Engineer: The target is the FeoA domain protein from Alienimonas: MPLAPVSAPGDSDHVPCPTAQALADGTLIPLDLLRTGESGTVAEILGDAPAVHRLEELGLRIGAAVSVLREGPPALLALGSQRFCFRPDSGTMVLVALAPA

The starting nanobody, numbered sequentially along its chain, is: EVQLVESGGGLVQAGGSLRLSCAASGSQRDLKQFRWYRQAPGKQRELVASILLTHRPHYVDSVKGRFTISRDNAENTLYLQMNSLKPEDTAVYYCWDFNPWTTQLGYWGQGTQVTVSS

Predicted starting complex, target first:
Amino acid sequence: MPLAPVSAPGDSDHVPCPTAQALADGTLIPLDLLRTGESGTVAEILGDAPAVHRLEELGLRIGAAVSVLREGPPALLALGSQRFCFRPDSGTMVLVALAPA
Amino acid sequence: EVQLVESGGGLVQAGGSLRLSCAASGSQRDLKQFRWYRQAPGKQRELVASILLTHRPHYVDSVKGRFTISRDNAENTLYLQMNSLKPEDTAVYYCWDFNPWTTQLGYWGQGTQVTVSS
């Protein structure tokens, strides 16, 4: 699994969560919140291992370029030459570094 | 440690309006993305709207133009203004805030009931 586990609070003495910081400053945006015409690179995939593996089998891997052809739900995504309907699951989150407009 | 408390639900006739509030308290670290979900009887919980710290809103198609999400960062409060309500908007409405240290990736509120009569 390319996604590293997120540490619980207090596990390693006050270690900041980079994912939460990146969401707070707008560096990362959840894939399901991208608008039509936006694109970016998958930076993190959060969730339990079976759900993450299913997303990775579809091509949603860290480093993958993704574009939103139609915002959802379900969103129509482009991953290279492939098209997918993406519906968010409450137990997973795909985080995207948004490309400059 | 983070607590989310929804309020503002109630019974309203179709075409009416309600304003939901969600007050967030507790630790200030890492609490930067808010969402409203709803769950109608016998259905799965579904996203309604979300708002980022940058105030960028997102809405599902069924509520676009009728609902407005907003946030007050000084009061740490999330709002959902619901206009032109329809009977299909009847549900328990939940607020949610991101937390990657939970199995649900966030904290849930207890919910507030919205009932729209025809």

Analyst: Every structure and outcome here is a computational prediction, not a measurement.

Engineer: How does L52V+R56K fare? In the binder's CDR2, Leu52 rests on target Ile29 and Leu33. Arg56 hydrogen-bonds to the target's Leu33 backbone and forms a salt bridge with Glu38, despite lying against the target's like-charged Arg35.

Analyst: It scores below the starting design, which remains the incumbent. No reliable pose emerges. Valine has less reach and lysine fewer hydrogen-bond donors, so either could be responsible.

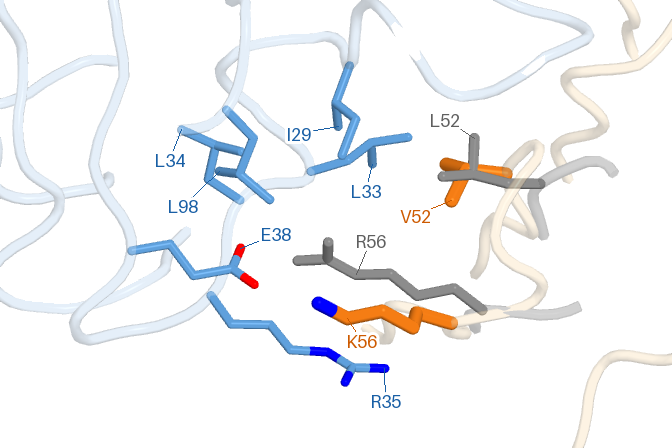
L52V+R56K overlaid on the earlier pose near target Ile29, Leu33, Arg35 and Glu38, with old side chains gray, new ones orange and target residues blue. Dashes in these pictures mark polar contacts in a single prediction; the text follows the consensus of the predictions, so the two can differ.

Engineer: What about H58Y+P100A? His58 in CDR2 touches target Leu33, and Pro100 in CDR3 touches target Cys17.

Analyst: The pair is predicted to diminish binding, and its placement is uncertain. Tyrosine may fit poorly, or alanine may offer too little surface.

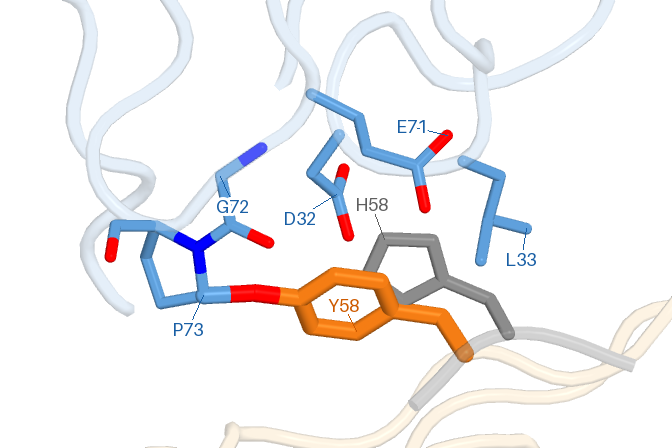
H58Y with target Asp32, Leu33, Glu71 and Pro73.

Engineer: Take D30P+L53G. Asp30 in CDR1 has no stable partner, while Leu53 in CDR2 leans on target Ala24.

Analyst: This mutant scores below the incumbent, without a dependable pose. Glycine gives up a hydrophobic side chain, and proline could distort CDR1.

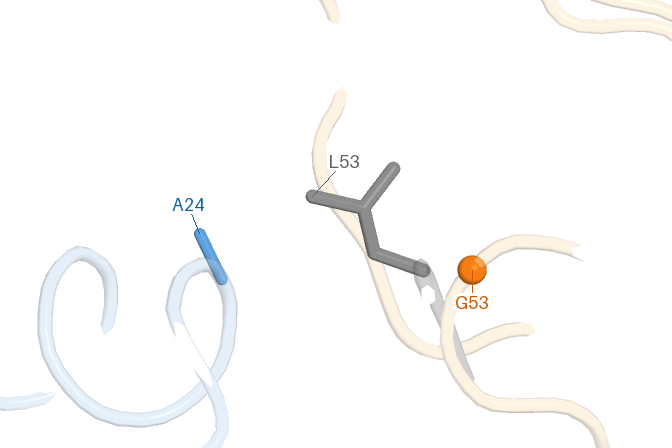
L53G overlaid on the earlier pose beside target Ala24.

Engineer: And R35W+R56W? The binder's Arg35, in CDR1, pairs with target Asp32, and its Arg56 with target Glu38.

Analyst: Together they are predicted to diminish binding. The model cannot settle on a pose, plausibly because tryptophan can replace neither salt bridge.

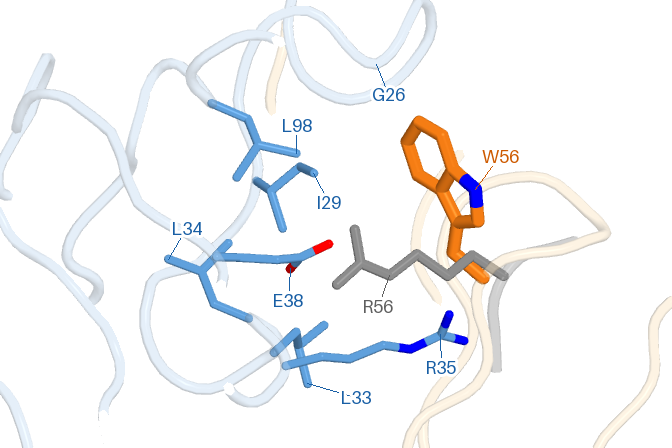
R56W overlaid on the earlier pose near target Leu33, Arg35 and Glu38.

Engineer: How about K32L+F98S? Lys32 in CDR1 makes no lasting contact, and Phe98 in CDR3 sits against target Leu23, Leu46 and Met93.

Analyst: It scores below the incumbent, with no trustworthy pose. A small polar serine probably serves that hydrophobic patch poorly, although the leucine could contribute too.

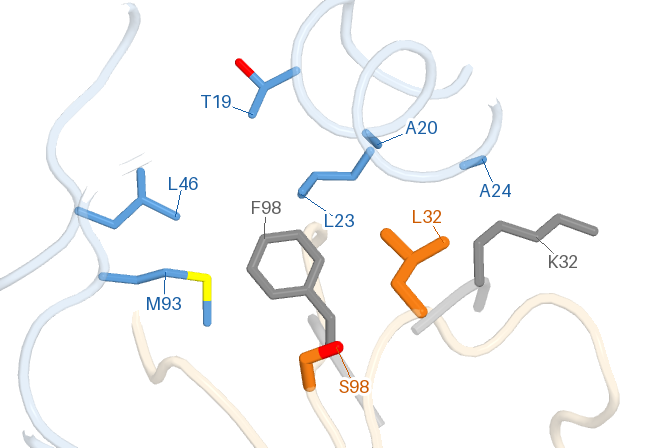
K32L+F98S with target Leu23, Ala24, Leu46 and Met93.

Engineer: R29N+K32T changes two CDR1 residues, neither steadily touching the target. What happens?

Analyst: It scores about level with the incumbent and is not kept. Thr32 reaches target Leu23, while Asn29 finds no partner. Neither original positive charge appears essential.

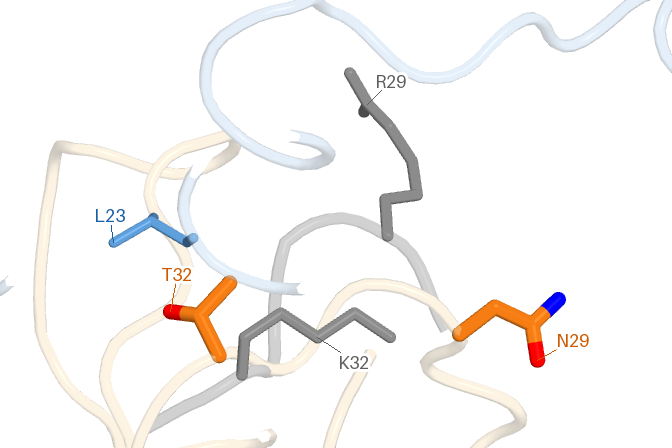
R29N+K32T near target Leu23, with the old binder overlaid on the new pose.

Engineer: What does D30S+R56W do? The binder's Asp30 has no regular contact, whereas Arg56 engages target Leu33, Arg35 and Glu38.

Analyst: It is predicted to diminish binding, and the pose is unresolved. Losing Arg56 is a recurring suspect, though so far always alongside another mutation.

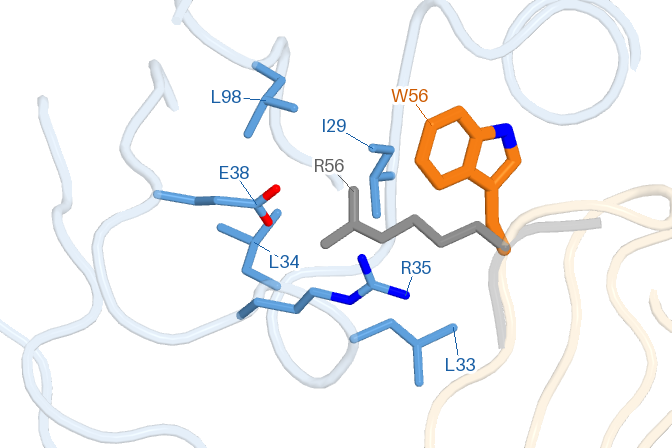
R56W overlaid on the earlier pose beside target Ile29, Leu33, Arg35 and Glu38.

Engineer: Consider D30G+S50D. Asp30 is the same unengaged CDR1 residue, and Ser50 in CDR2 lies against target Leu33.

Analyst: The mutant scores below the incumbent and has no convincing pose. Burying an aspartate against leucine could be costly, and glycine may loosen CDR1.

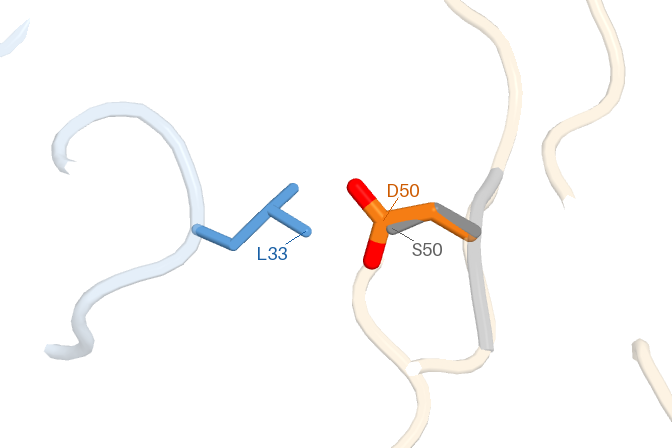
S50D overlaid on the earlier pose beside target Leu33.

Engineer: What about P57T+H58R in CDR2? Pro57 makes a backbone hydrogen bond with target Arg35, and His58 contacts target Leu33.

Analyst: This is predicted to boost binding and becomes the incumbent. Thr57 only grazes target Leu33, but Arg58 lies along target Leu33, Glu71 and Pro73, hydrogen-bonds to the Leu34 backbone and forms a salt bridge with Glu71. The binder's Arg56 also packs against target Leu33. Arginine's reach and charge, which the earlier tyrosine lacks, probably suit this site, though the threonine's share is unknown.

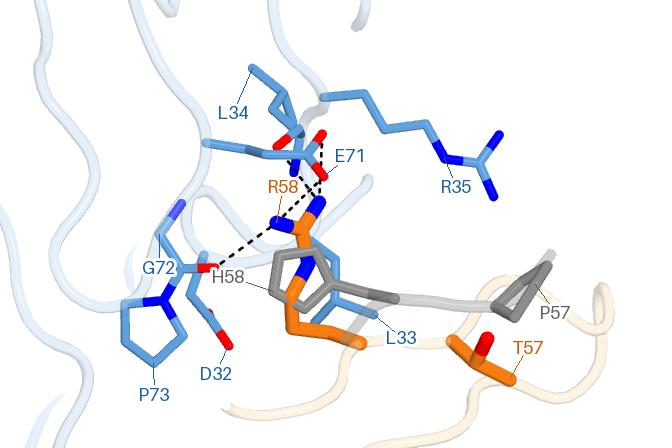
P57T+H58R with target Leu33, Leu34, Arg35, Glu71 and Pro73.

Engineer: On that background, how does S50Y+W101Y do? Ser50 touches target Leu33, and Trp101 in CDR3 touches target Cys17.

Analyst: It scores far below the incumbent, and no pose is credible. Tyrosine may crowd position 50 or cover less of the target than tryptophan at 101.

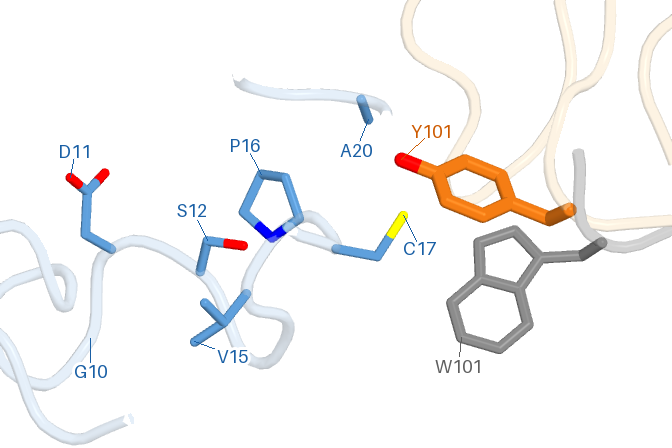
W101Y with target Val15, Pro16, Cys17 and Ala20.

Engineer: And R56Y alone? Arg56 now lies across target Ile29, Leu33 and Arg35, keeping its backbone hydrogen bond and its bridge to Glu38.

Analyst: It is predicted to diminish binding sharply, leaving the placement uncertain. This isolates position 56. Taken with the lysine and tryptophan mutants, it suggests the site needs arginine's combination of length, charge and hydrogen bonding.

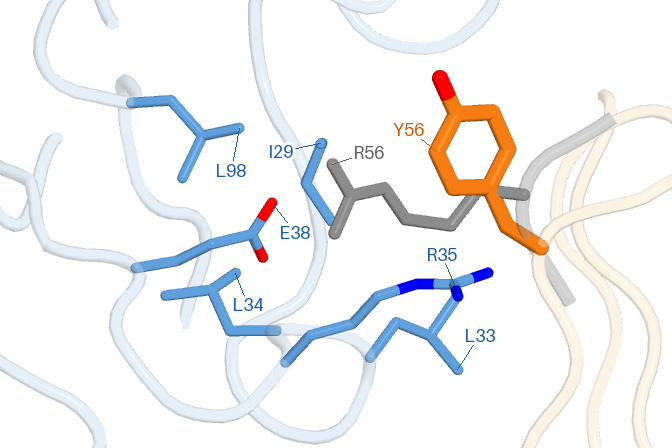
R56Y with target Ile29, Leu33, Arg35 and Glu38.

Engineer: What of G26R+S50D? Gly26 in CDR1 has no consistent contact, and Ser50 rests on target Leu33.

Analyst: It scores well below the incumbent. Arg26 finds no partner, while Asp50 still meets target Leu33 but sits near target Asp32. The binder's Thr57 gains a backbone hydrogen bond with target Arg35, and Pro100 loses target Thr19. Repulsion between the aspartates is a likely cause, consistent with the other S50D mutant.

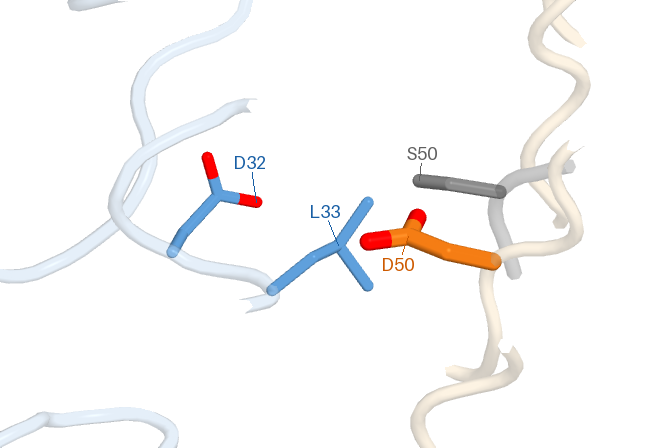
S50D with target Asp32 and Leu33.

Engineer: How does L52F compare? The binder's Leu52 currently contacts target Pro30 and Leu33.

Analyst: It scores above the incumbent and replaces it. Phe52 keeps both contacts and adds target Leu23 and Ile29. The binder's His55 gains a backbone hydrogen bond with target Arg35, while Pro100 loses target Cys17. The larger ring seems to fill this hydrophobic patch better, which also fits the earlier result with the smaller valine.

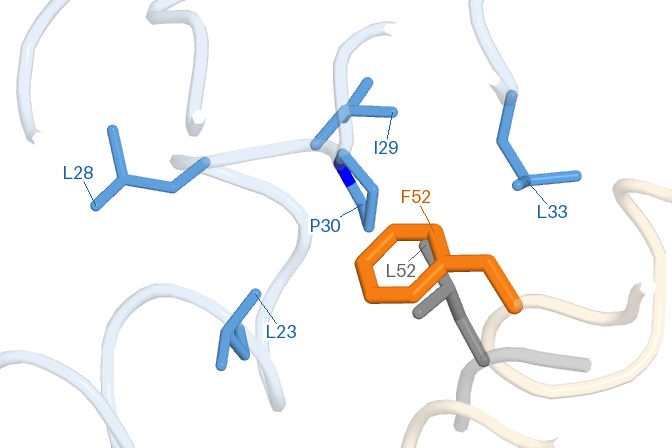
L52F with target Leu23, Ile29, Pro30 and Leu33.

Engineer: Take P100L+G106F in CDR3. Pro100 now touches target Ala20, and Gly106 has no steady partner.

Analyst: The pair is predicted to boost binding, so both are carried forward. Leu100 covers target Thr19 and Ala20, and Phe106 lies over target Gly91, Thr92 and Met93. The binder's Trp96 gains a hydrogen bond to the target's Ser90 backbone, while Leu105 gives up target Gly47, Gly91 and Thr92. More buried nonpolar surface probably helps, but neither mutation can be credited alone.

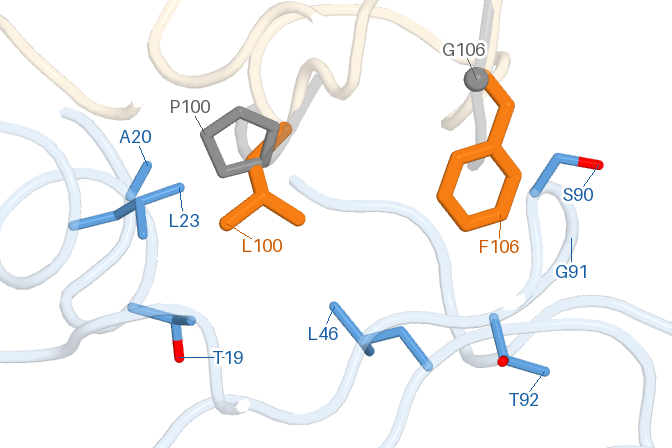
P100L+G106F with target Thr19, Ala20, Gly91 and Thr92.

Engineer: What about Y59L+F98D? Tyr59 in CDR2 brushes target Gly72 and Pro73, and Phe98 rests on target Leu23, Leu46 and Met93.

Analyst: It is predicted to diminish binding greatly. The pose shifts, with Leu59 skimming target Pro73 and Asp98 retaining only target Met93. The binder's Trp101 picks up target Ser90, Gly91 and Met93, but its Lys32 loses target Ala24, its Leu47 loses target Pro73, and its Arg35 loses a hydrogen bond to the target's Asp89 backbone. A charge in the hydrophobic patch is the likelier cause.

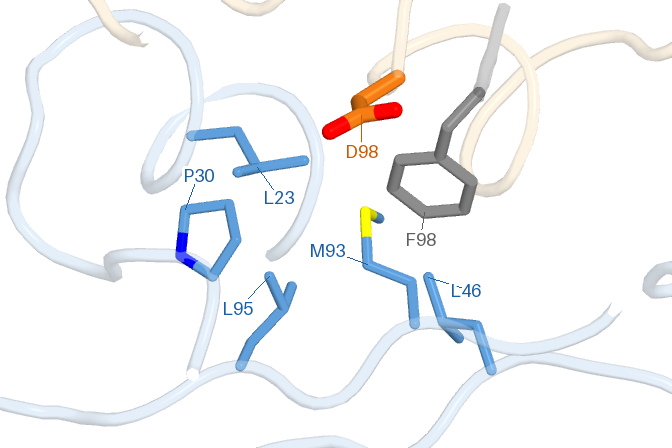
F98D with target Leu23, Leu46, Met93 and Leu95.

Engineer: And S27R+R29I? Neither CDR1 residue makes a sustained contact.

Analyst: Predicted binding is essentially unchanged, so the incumbent stays. Neither new side chain engages the target, suggesting these positions contribute little.

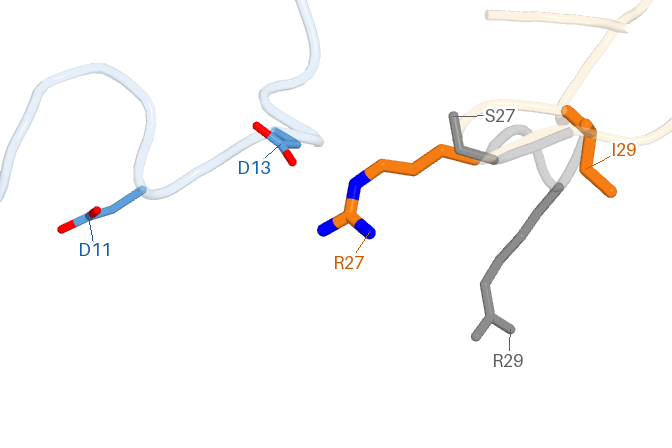
S27R+R29I with target Asp11 and Asp13.

Engineer: How does Q33V+F98M fare? Gln33 in CDR1 touches target Pro30 and hydrogen-bonds to target Asp32. Phe98 still contacts target Leu23, Leu46 and Met93.

Analyst: It scores above the incumbent and takes its place. Val33 keeps target Pro30 without the hydrogen bond, and Met98 keeps only target Met93. The binder's Asp30 gains contact with target Ala20, and Ser50 with target Leu33. The contacts don't readily explain the gain, since both mutated positions lose partners. Unlike serine or aspartate, methionine at least keeps position 98 hydrophobic.

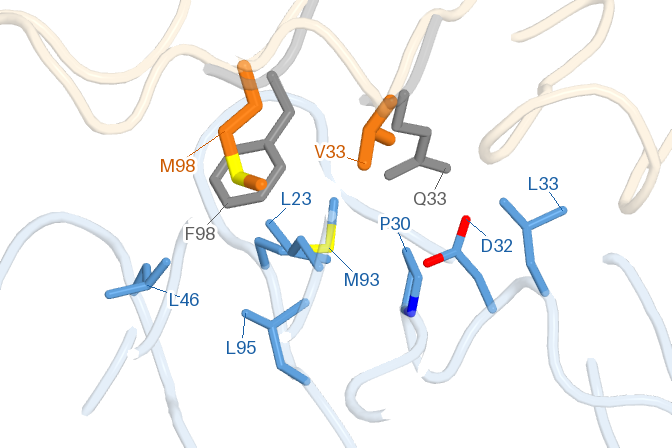
Q33V+F98M with target Pro30, Asp32, Leu33 and Met93.

Engineer: Which design is best overall?

Analyst: That mutant, carrying Q33V+L52F+P57T+H58R+F98M+P100L+G106F. It scores far above the start and has a confidently predicted interface. Its sequence is: EVQLVESGGGLVQAGGSLRLSCAASGSQRDLKVFRWYRQAPGKQRELVASIFLTHRTRYVDSVKGRFTISRDNAENTLYLQMNSLKPEDTAVYYCWDMNLWTTQLFYWGQGTQVTVSS

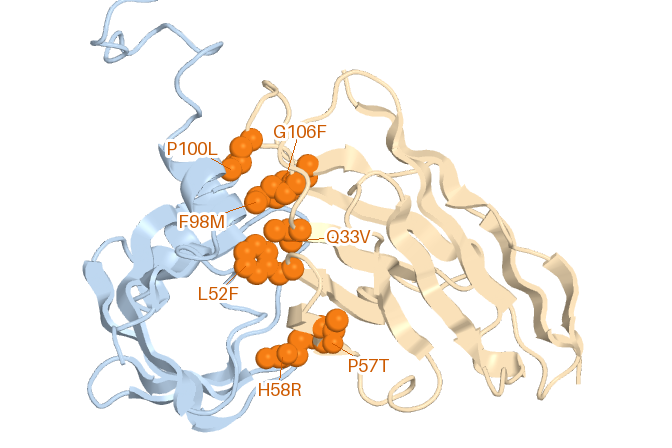
The final complex, with the target pale blue, the binder pale orange and side chains that differ from the start as orange spheres.

Engineer: So what does this target want from a binder?

Analyst: The predictions favor hydrophobic packing flanked by arginines. Binder position 52 suits an aromatic ring spanning target Leu23, Ile29, Pro30 and Leu33. Arginines at binder positions 35, 56 and 58 pair with target Asp32, Glu38 and Glu71, respectively, and also hydrogen-bond to the target's backbone. The evidence is clearest for Phe52 and Arg56, the positions changed singly.

In CDR3, they favor sizeable nonpolar side chains: Met98 and Phe106 around target Met93, Leu100 on the helix bearing target Thr19, Ala20 and Leu23, and Trp101 by target Pro16 and Cys17. Binder positions 27 and 29 look tolerant.

With the caveat that most mutations come in pairs, the predictions argue against replacing Arg56, shrinking the binder's side chains at 52 or 53, putting bulk or negative charge at 50, or placing a small polar or charged residue at 98.